Researcher: The target is a thiol-disulfide isomerase from Bacteroidota, possibly a single domain of it, with this sequence: MKLLFIALFGLFATSLNWMGDFSQAQELAKANHKQILINFSGSDWCGPCIRLRKEILESENFEGYASNNLLLVRADFPRQQKNQLSKAQVKLNEALAERYNKEGKFPYTVLVDENGKVLKAWDGFPDESPEAFVAEIDRLKK

The starting design is a 76-residue minibinder: QPPPDDEPAAAIYVSERRRRFMRILFRAAREGPSEADLEELWRLAAALKEVERRFPELFRKQGSFKDYLEYQIEDL

A model of the two together, with the target as the first chain:
Amino acid sequence: MKLLFIALFGLFATSLNWMGDFSQAQELAKANHKQILINFSGSDWCGPCIRLRKEILESENFEGYASNNLLLVRADFPRQQKNQLSKAQVKLNEALAERYNKEGKFPYTVLVDENGKVLKAWDGFPDESPEAFVAEIDRLKK
Amino acid sequence: QPPPDDEPAAAIYVSERRRRFMRILFRAAREGPSEADLEELWRLAAALKEVERRFPELFRKQGSFKDYLEYQIEDL
Repeated sequence: MKLLFIALFGLFATSLNWMGDFSQAQELAKANHKQILINFSGSDWCGPCIRLRKEILESENFEGYASNNLLLVRADFPRQQKNQLSKAQVKLNEALAERYNKEGKFPYTVLVDENGKVLKAWDGFPDESPEAFVAEIDRLKK
Repeated sequence: QPPPDDEPAAAIYVSERRRRFMRILFRAAREGPSEADLEELWRLAAALKEVERRFPELFRKQGSFKDYLEYQIEDL
């Protein structure tokens, strides 16, 4: 029983931390001199958003790079009642979209520096391999 | 105003209306929608759908944009 418990904790330690609070992510980015990748998604209605998540953001290439090099923020806008976020999280997501996704595009992905300055934005599915996507982000690293 | 006939002008027309749609939507979500807000949101959605019909490439990388706009208005 105790050995199974240890194995479960080990599996969770390999997952990326997609944060819901940009201000908290920005504090960590400043402390650790990292860039922040923001992903605007419609997790239960947006086919290209699901494809981006599965094919790129959950790829070994991206997860390997991001674990040591990026703070990750996701602003999700689900449509189904069973998937609705808390009112507090919805408010954070709407504020972030008002700042970085003024046109309401989905998916929309934005790389910012630790001060919140936009380095690059991807409109829709990036049409790149996971390796190419990572290489592009790494080239924008100071 | 009717959407422009050429793609570069249509892209600007779309960008301006998407920005206006989002500004009204977020304000209405925070403060409650007026009847005028709902009328303008539906008018902007109709204009954007007309451009999508004529210039689908401007929307190619998006999810089901039509469903998203209408859902957001109804959710108000």

How does it sit?

Modeller: Every structure and outcome here comes from a prediction model rather than a measurement. The binder's first helix lies against target E94, A97, E98 and the loop from K102 to G104. A binder loop, K61 to G63, meets target K105, F106, D123, G124 and D127. From the third helix, binder Y68 rests on target W45 and F106, and Y71 on target R79. Each candidate is compared with the template, the best design so far.

Researcher: In the first helix, F26 packs against target E94, A97 and E98. Does the F26Y candidate bind less or more avidly?

Modeller: Far more avidly, by prediction, and it becomes the template. Y26 touches the same residues, so the contacts don't explain the gain. A ring with a polar hydroxyl may suit a surface flanked by glutamates.

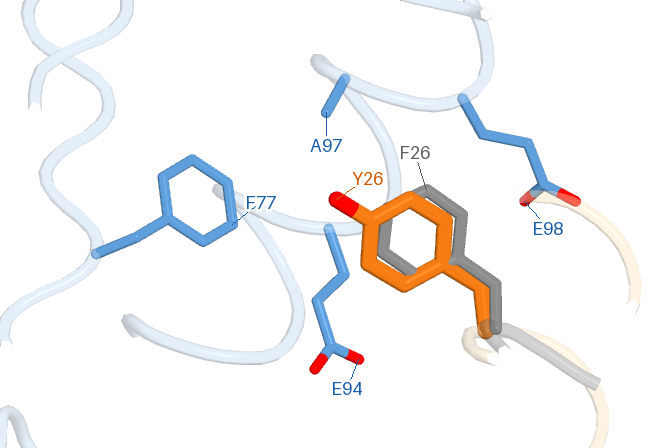
F26Y beside target F77, E94, A97 and E98, with the old side chain gray, the new one orange and target residues blue. In every panel, a dashed line is a polar contact in that particular model; only those that persist from model to model count as bonds in the text.

Researcher: Y68 lies on target W45, F77 and F106. Suppose Y68V were present. Would this be a poorer binder?

Modeller: Yes, a far poorer one in the model, so Y68 stays. Valine keeps W45 and F106 but misses F77. Binder Y71 gains a hydrogen bond to the backbone of target P78, while K61 loses its salt bridge to target D127. In this template, the smaller side chain may cover the aromatic patch too thinly.

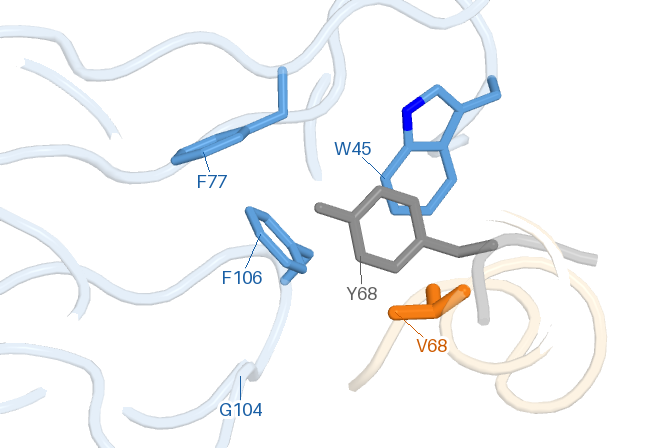
Y68V with target W45, F77, G104 and F106.

Researcher: D75, near the end of the third helix, has no lasting target contact. What happens to binding with D75Q?

Modeller: Predicted binding improves, and the swap is kept. Glutamine makes no lasting contact either, so any benefit is presumably indirect, perhaps from removing a negative charge.

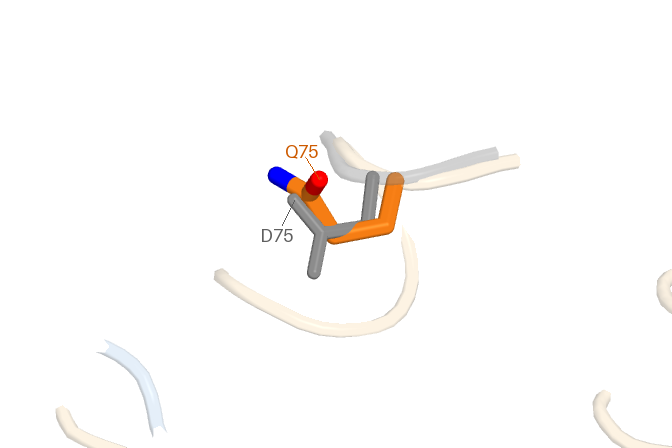
D75Q, with no target residue near enough to draw.

Researcher: R30 forms a salt bridge with target E98, loop residue S64 grazes target W45, and Y68 covers target W45 and F106. Would you expect R30D/S64Y/Y68E to destabilise the complex?

Modeller: Yes, it is predicted to be greatly destabilised, and the template stands. D30 pairs with target K91 and E68 with target R79, while Y64 only brushes W45. Those new salt bridges apparently cannot replace the E98 pairing and aromatic packing, though no single swap can be blamed.

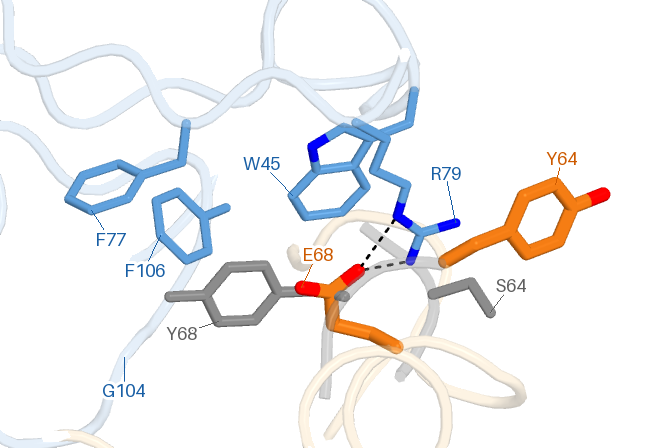
Y68E and S64Y with target W45, F77, R79, G104 and F106.

Researcher: R19 pairs with target E103, Y26 sits on target E94, A97 and E98, and Y71 packs on target R79 and hydrogen bonds to its backbone. Does R19L/Y26F/Y71P bind less or more avidly?

Modeller: Far less avidly in the prediction, so it is dropped. The binder shifts: F26 moves onto target W45, F77 and F106, L19 hardly reaches the target, and P71 loses contact. Binder R18 also lets go of target E103 and G104. Removing polar contacts from both helices may let the design slide.

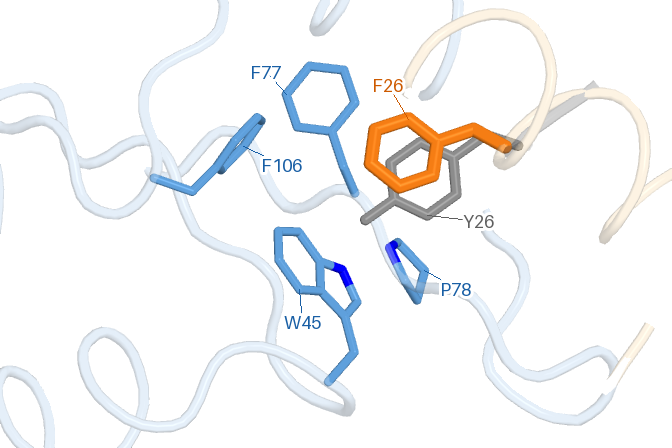
Y26F with target W45, F77, P78 and F106, the old binder laid onto the new pose.

Researcher: A29 just brushes target E94. K61 touches target G124, pairs with D127 and bonds backbone to backbone with F125, as G63 does with target F106. Suppose A29K/K61G/G63A were present. Would binding be poorer?

Modeller: No, it is modelled as better, and this becomes the template. K29 forms a salt bridge with E94, and A63's methyl group packs on target W45 and C46. Both backbone bonds survive, though G61 gives up the G124 and D127 contacts. The new charge pair and the added packing could each contribute.

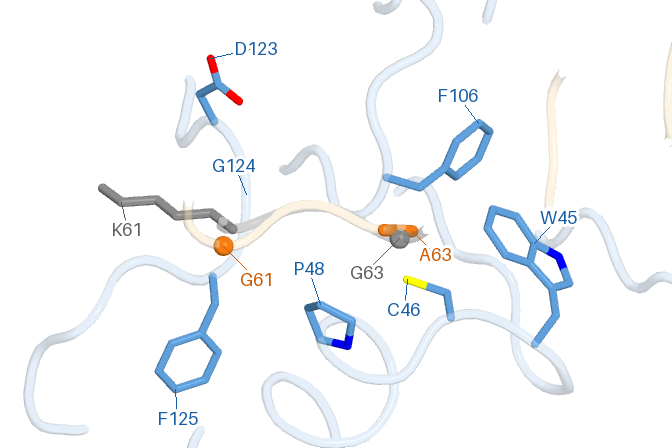
K61G and G63A with target W45, C46, P48, F106, D123, G124 and F125.

Researcher: R30 pairs with target E98, A63 touches target W45 and C46 and bonds to F106, and Y68 lies on W45 and F106. What happens with R30E/A63L/Y68F?

Modeller: Computed binding gets much weaker, so none is kept. E30 loses contact, plausibly repelled by E98. F68 and L63 both pack on W45 and F106, but the backbone bonds from binder positions 61 and 63 disappear. Leucine may be too bulky for the loop to lie close.

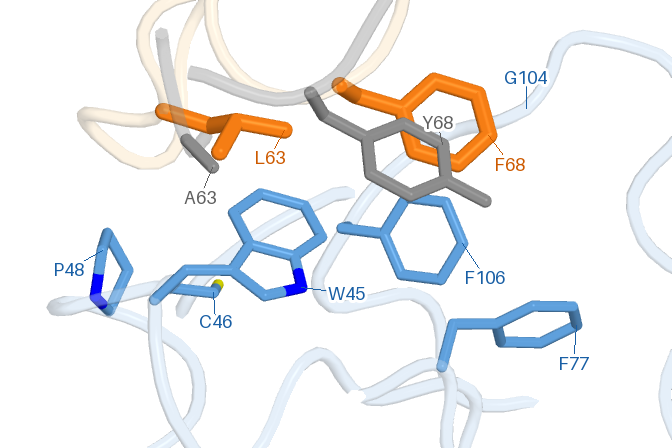
A63L and Y68F with target W45, C46, P48, F77, G104 and F106.

Researcher: M22 lies along target K102, E103 and G104, D67 has a backbone hydrogen bond with target R79, and Y68 rests on target W45 and F106. Would M22D/D67E/Y68W destabilise the complex?

Modeller: Yes, severely, according to the model, and the template is unchanged. The binder docks differently, with W68 against target S15, L16 and N17, D22 bonded to N17, and E67 out of contact. An acid near target E103 or a larger ring at 68 might disfavor the original site.

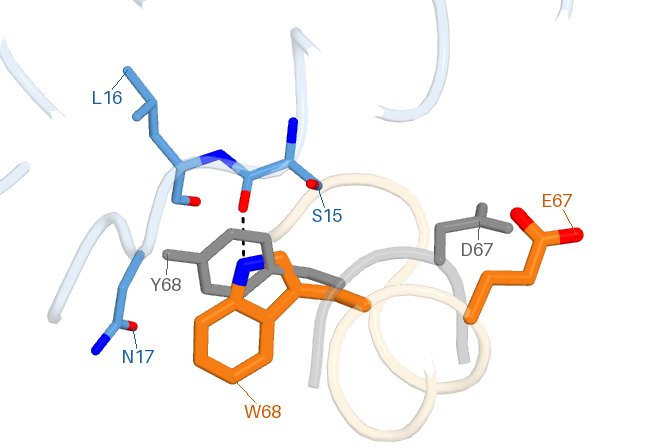
Y68W and D67E with target S15, L16 and N17, the old binder laid onto the new pose.

Researcher: Again M22, on target K102, E103 and G104. Does M22F alone bind less or more avidly?

Modeller: About equally avidly, as predicted, so methionine stays. The ring covers E103 and G104 but not K102, and binder D67 loses its bond with target R79. This seems an even exchange between two nonpolar side chains.

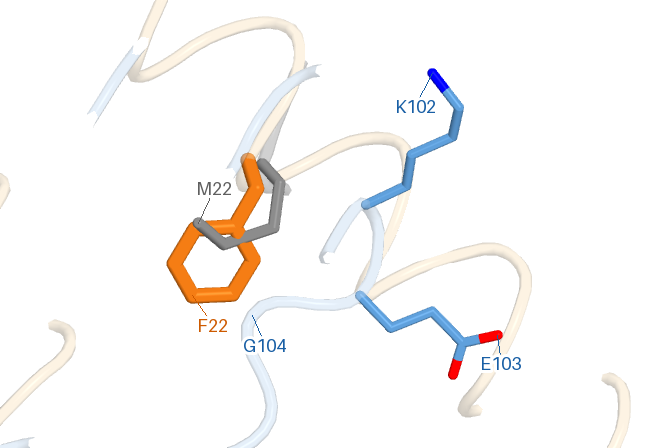
M22F with target K102, E103 and G104.

Researcher: M22 has those same contacts, while S34 in a loop and F65 in the third helix have no lasting ones. Suppose M22F/S34T/F65P were present. Would it be a poorer binder?

Modeller: No, a better one by prediction, and all three carry forward. F22 again covers target E103 and G104, while T34 and P65 stay off the target. Binder A63 gains packing on target F106, D67 on W45 and Y68 on F77, although Y26 loses target A97. Since M22F alone was neutral, the other swaps probably matter, perhaps with proline setting the start of the third helix.

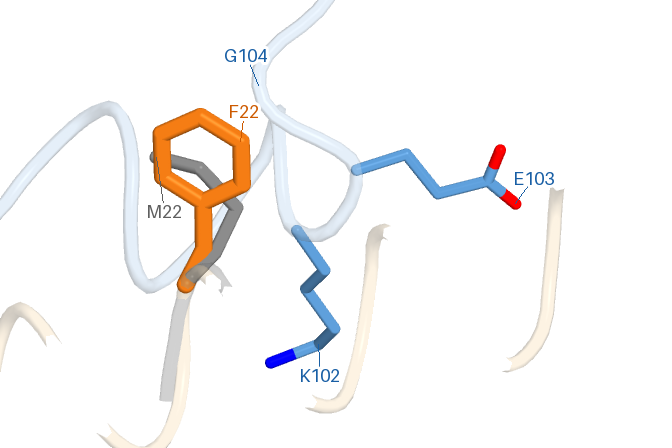
M22F with target K102, E103 and G104.

Researcher: R30 pairs with target E98, Q62 hydrogen bonds to target D123, and Y71 holds target R79. What happens to binding with R30Y/Q62K/Y71D?

Modeller: It is predicted to get far weaker, and the candidate is set aside. The model finds no reliable placement, so there are no new contacts to read. Changing anchors in three parts of the interface may be too disruptive.

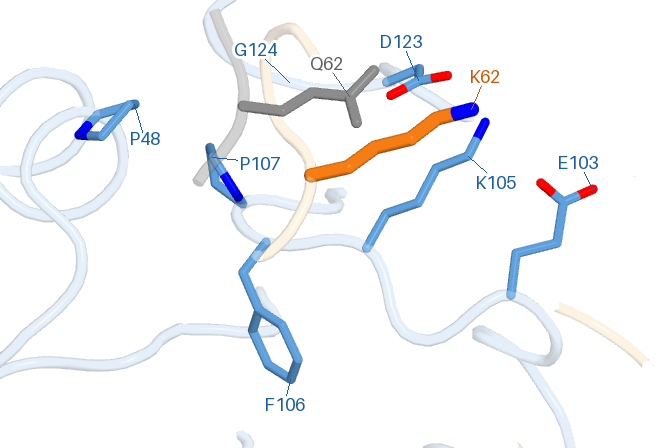
Q62K laid onto the earlier pose, with target P48, E103, K105, F106, P107, D123 and G124.

Researcher: G61 bonds backbone to backbone with target F125. Would you expect G61D to destabilise the complex?

Modeller: No, modelled stability stays about the same, and glycine remains. D61 keeps the bond and adds packing on F125, while binder Q62 loses its bond to target D123. Lysine, glycine and aspartate can all make this backbone bond, which suggests some freedom in the side chain.

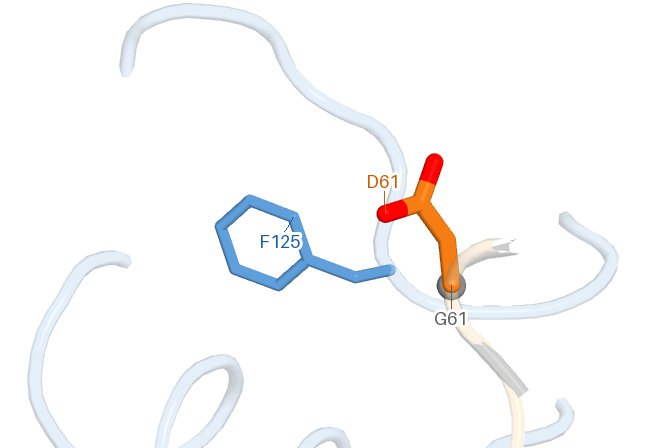
G61D with target F125.

Researcher: R18 hydrogen bonds to the backbone of target E103 and G104 and packs on E103 and K105. R30 pairs with target E98. Does R18T/R30Y bind less or more avidly?

Modeller: Far less avidly, the model predicts, so both arginines stay. T18 merely touches E103, and Y30 makes no lasting contact. Threonine is probably too short to reach that backbone, and tyrosine offers E98 no charge. Either loss could matter.

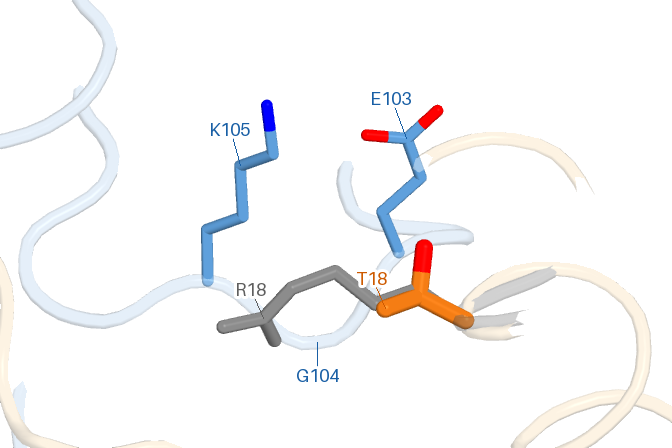
R18T with target E103, G104 and K105.

Researcher: F22 covers target E103 and G104, D67 touches target W45 and R79, and Y71 also holds R79. Suppose F22R/D67M/Y71E were present. Would this be a poorer binder?

Modeller: Yes, much poorer in the prediction, and it is discarded. No trustworthy pose emerges, which leaves the cause open. Replacing two contacting rings with charged groups may remove too much packing.

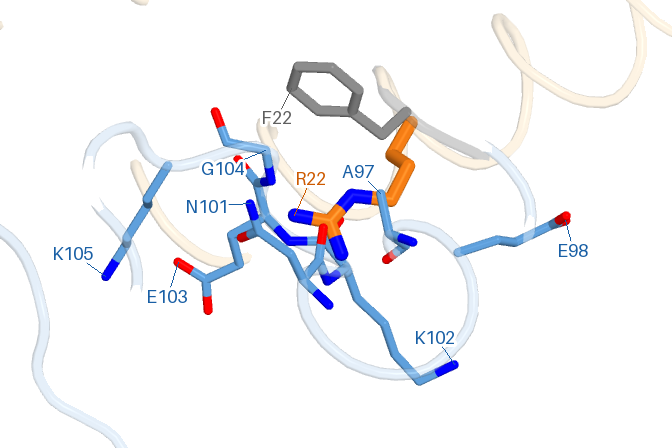
F22R laid onto the earlier pose, with target A97, E98 and N101 through K105.

Researcher: Binder S15 hydrogen bonds to target E103. What happens if we go with S15R?

Modeller: Predicted binding is roughly unchanged, so serine stays. R15 packs on E103, but binder R19 loses its salt bridge there and R18 loses touch with target K105. The new arginine may simply compete for a glutamate that already has a partner.

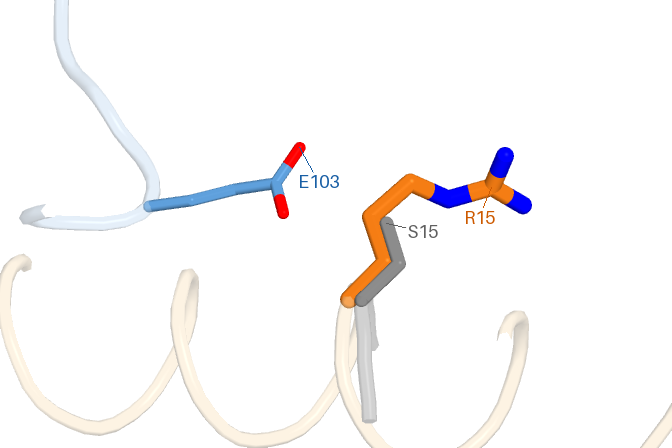
S15R with target E103.

Researcher: R18 bonds to the backbone of target E103 and G104 and touches K105. Would you expect R18K to destabilise the complex?

Modeller: Yes, the computed complex is less stable, and arginine is retained. Lysine packs on E103 but makes neither hydrogen bond. The charge is the same, so arginine's branched guanidinium group, able to donate several hydrogen bonds, is probably what suits this loop.

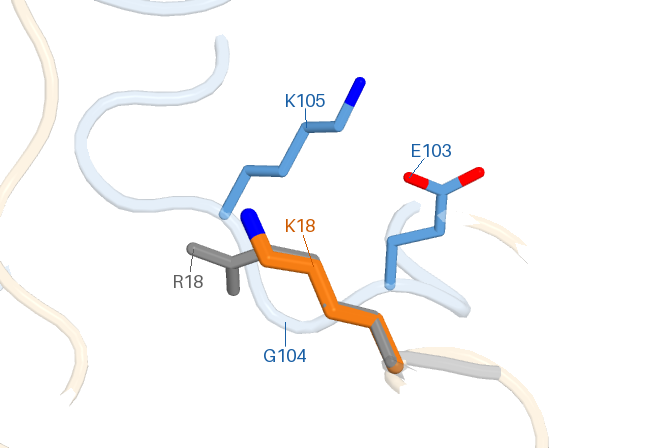
R18K with target E103, G104 and K105.

Researcher: R18 holds that target loop, R30 pairs with target E98, and A63 packs on target W45, C46 and F106. Does R18D/R30N/A63V bind less or more avidly?

Modeller: Far less avidly by prediction, leaving the template in place. The binder cannot be positioned with confidence. Aspartate could repel target E103, asparagine cannot form the E98 salt bridge, and valine might crowd the binder loop, but these effects can't be separated.

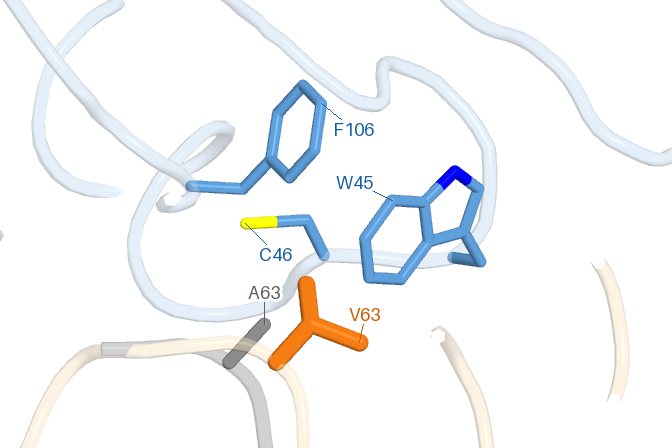
A63V laid onto the earlier pose, with target W45, C46 and F106.

Researcher: F22 rests on target E103 and G104. Suppose F22T were present. Would binding be poorer?

Modeller: No, it is modelled as about as good, and F22 stays. Threonine packs on target K102 and hydrogen bonds to its backbone, which may offset the lost ring contacts.

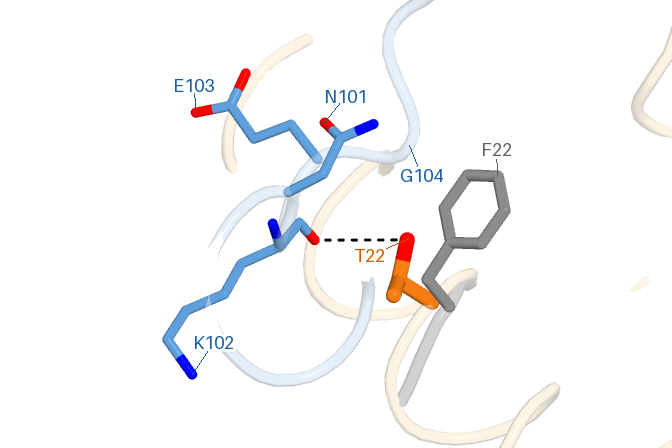
F22T with target N101, K102, E103 and G104.

Researcher: L48, in the second helix, has no lasting target contact, and Y68 lies on target W45, F77 and F106. What happens with L48V/Y68V?

Modeller: Predicted binding improves, and both swaps are kept. V48 stays off the target, V68 keeps W45 and F106, and binder D67 gains a salt bridge to target R79. Some packing by binder R18, K29 and A63 is lost. Y68V alone fared far worse in an earlier template, so its effect seems to depend on context. L48V or the intervening swaps may let the third helix settle differently.

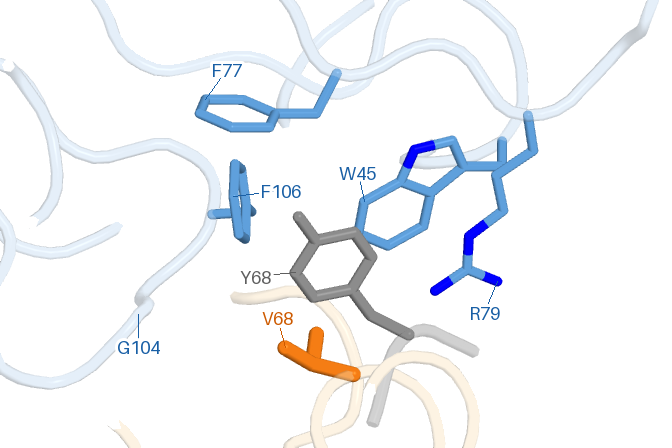
Y68V with target W45, F77, R79, G104 and F106.

Researcher: Which design is best overall?

Modeller: That last candidate, which has a confidently modelled interface and is predicted to bind far better than the start. It carries M22F/F26Y/A29K/S34T/L48V/K61G/G63A/F65P/Y68V/D75Q, giving this sequence: QPPPDDEPAAAIYVSERRRRFFRILYRAKREGPTEADLEELWRLAAAVKEVERRFPELFRGQASPKDVLEYQIEQL

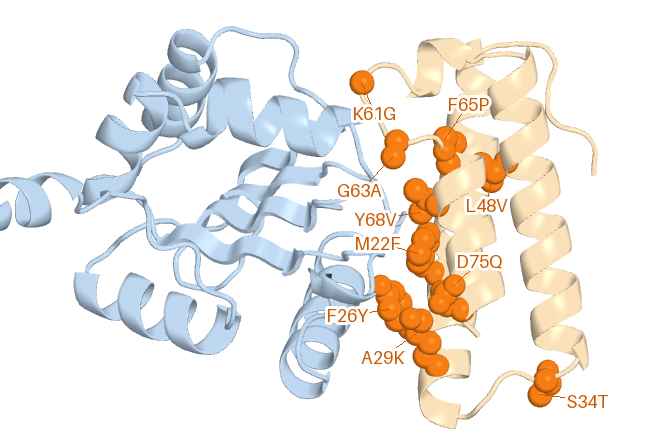
The final complex, with the target pale blue, the binder pale orange and side chains that differ from the start as orange spheres.

Researcher: What does this target want from a binder?

Modeller: The predictions favor a first helix that complements the target's acidic face: arginine at 18 for the backbone of E103 and G104, arginine at 19 for E103, and tyrosine at 26 against E94 and E98, with K29 and R30 pairing with those two glutamates. Binder position 22 accepts methionine, phenylalanine or threonine.

They also favor a close-lying binder loop, with backbone bonds from 61 and 63 to target F125 and F106, Q62 reaching target D123, and a small alanine at 63. In the third helix, tyrosine or valine at 68, depending on context, covers target W45 and F106, while D67 and Y71 meet target R79. Positions outside the interface seem to matter too.

The clearest things to avoid are lysine at 18 and phenylalanine at 26. Acids at 18, 22, 30, 68 or 71, any loss of R30, and larger side chains at 63 also accompany weaker predicted binding, but only in combined swaps, so those warnings are less certain.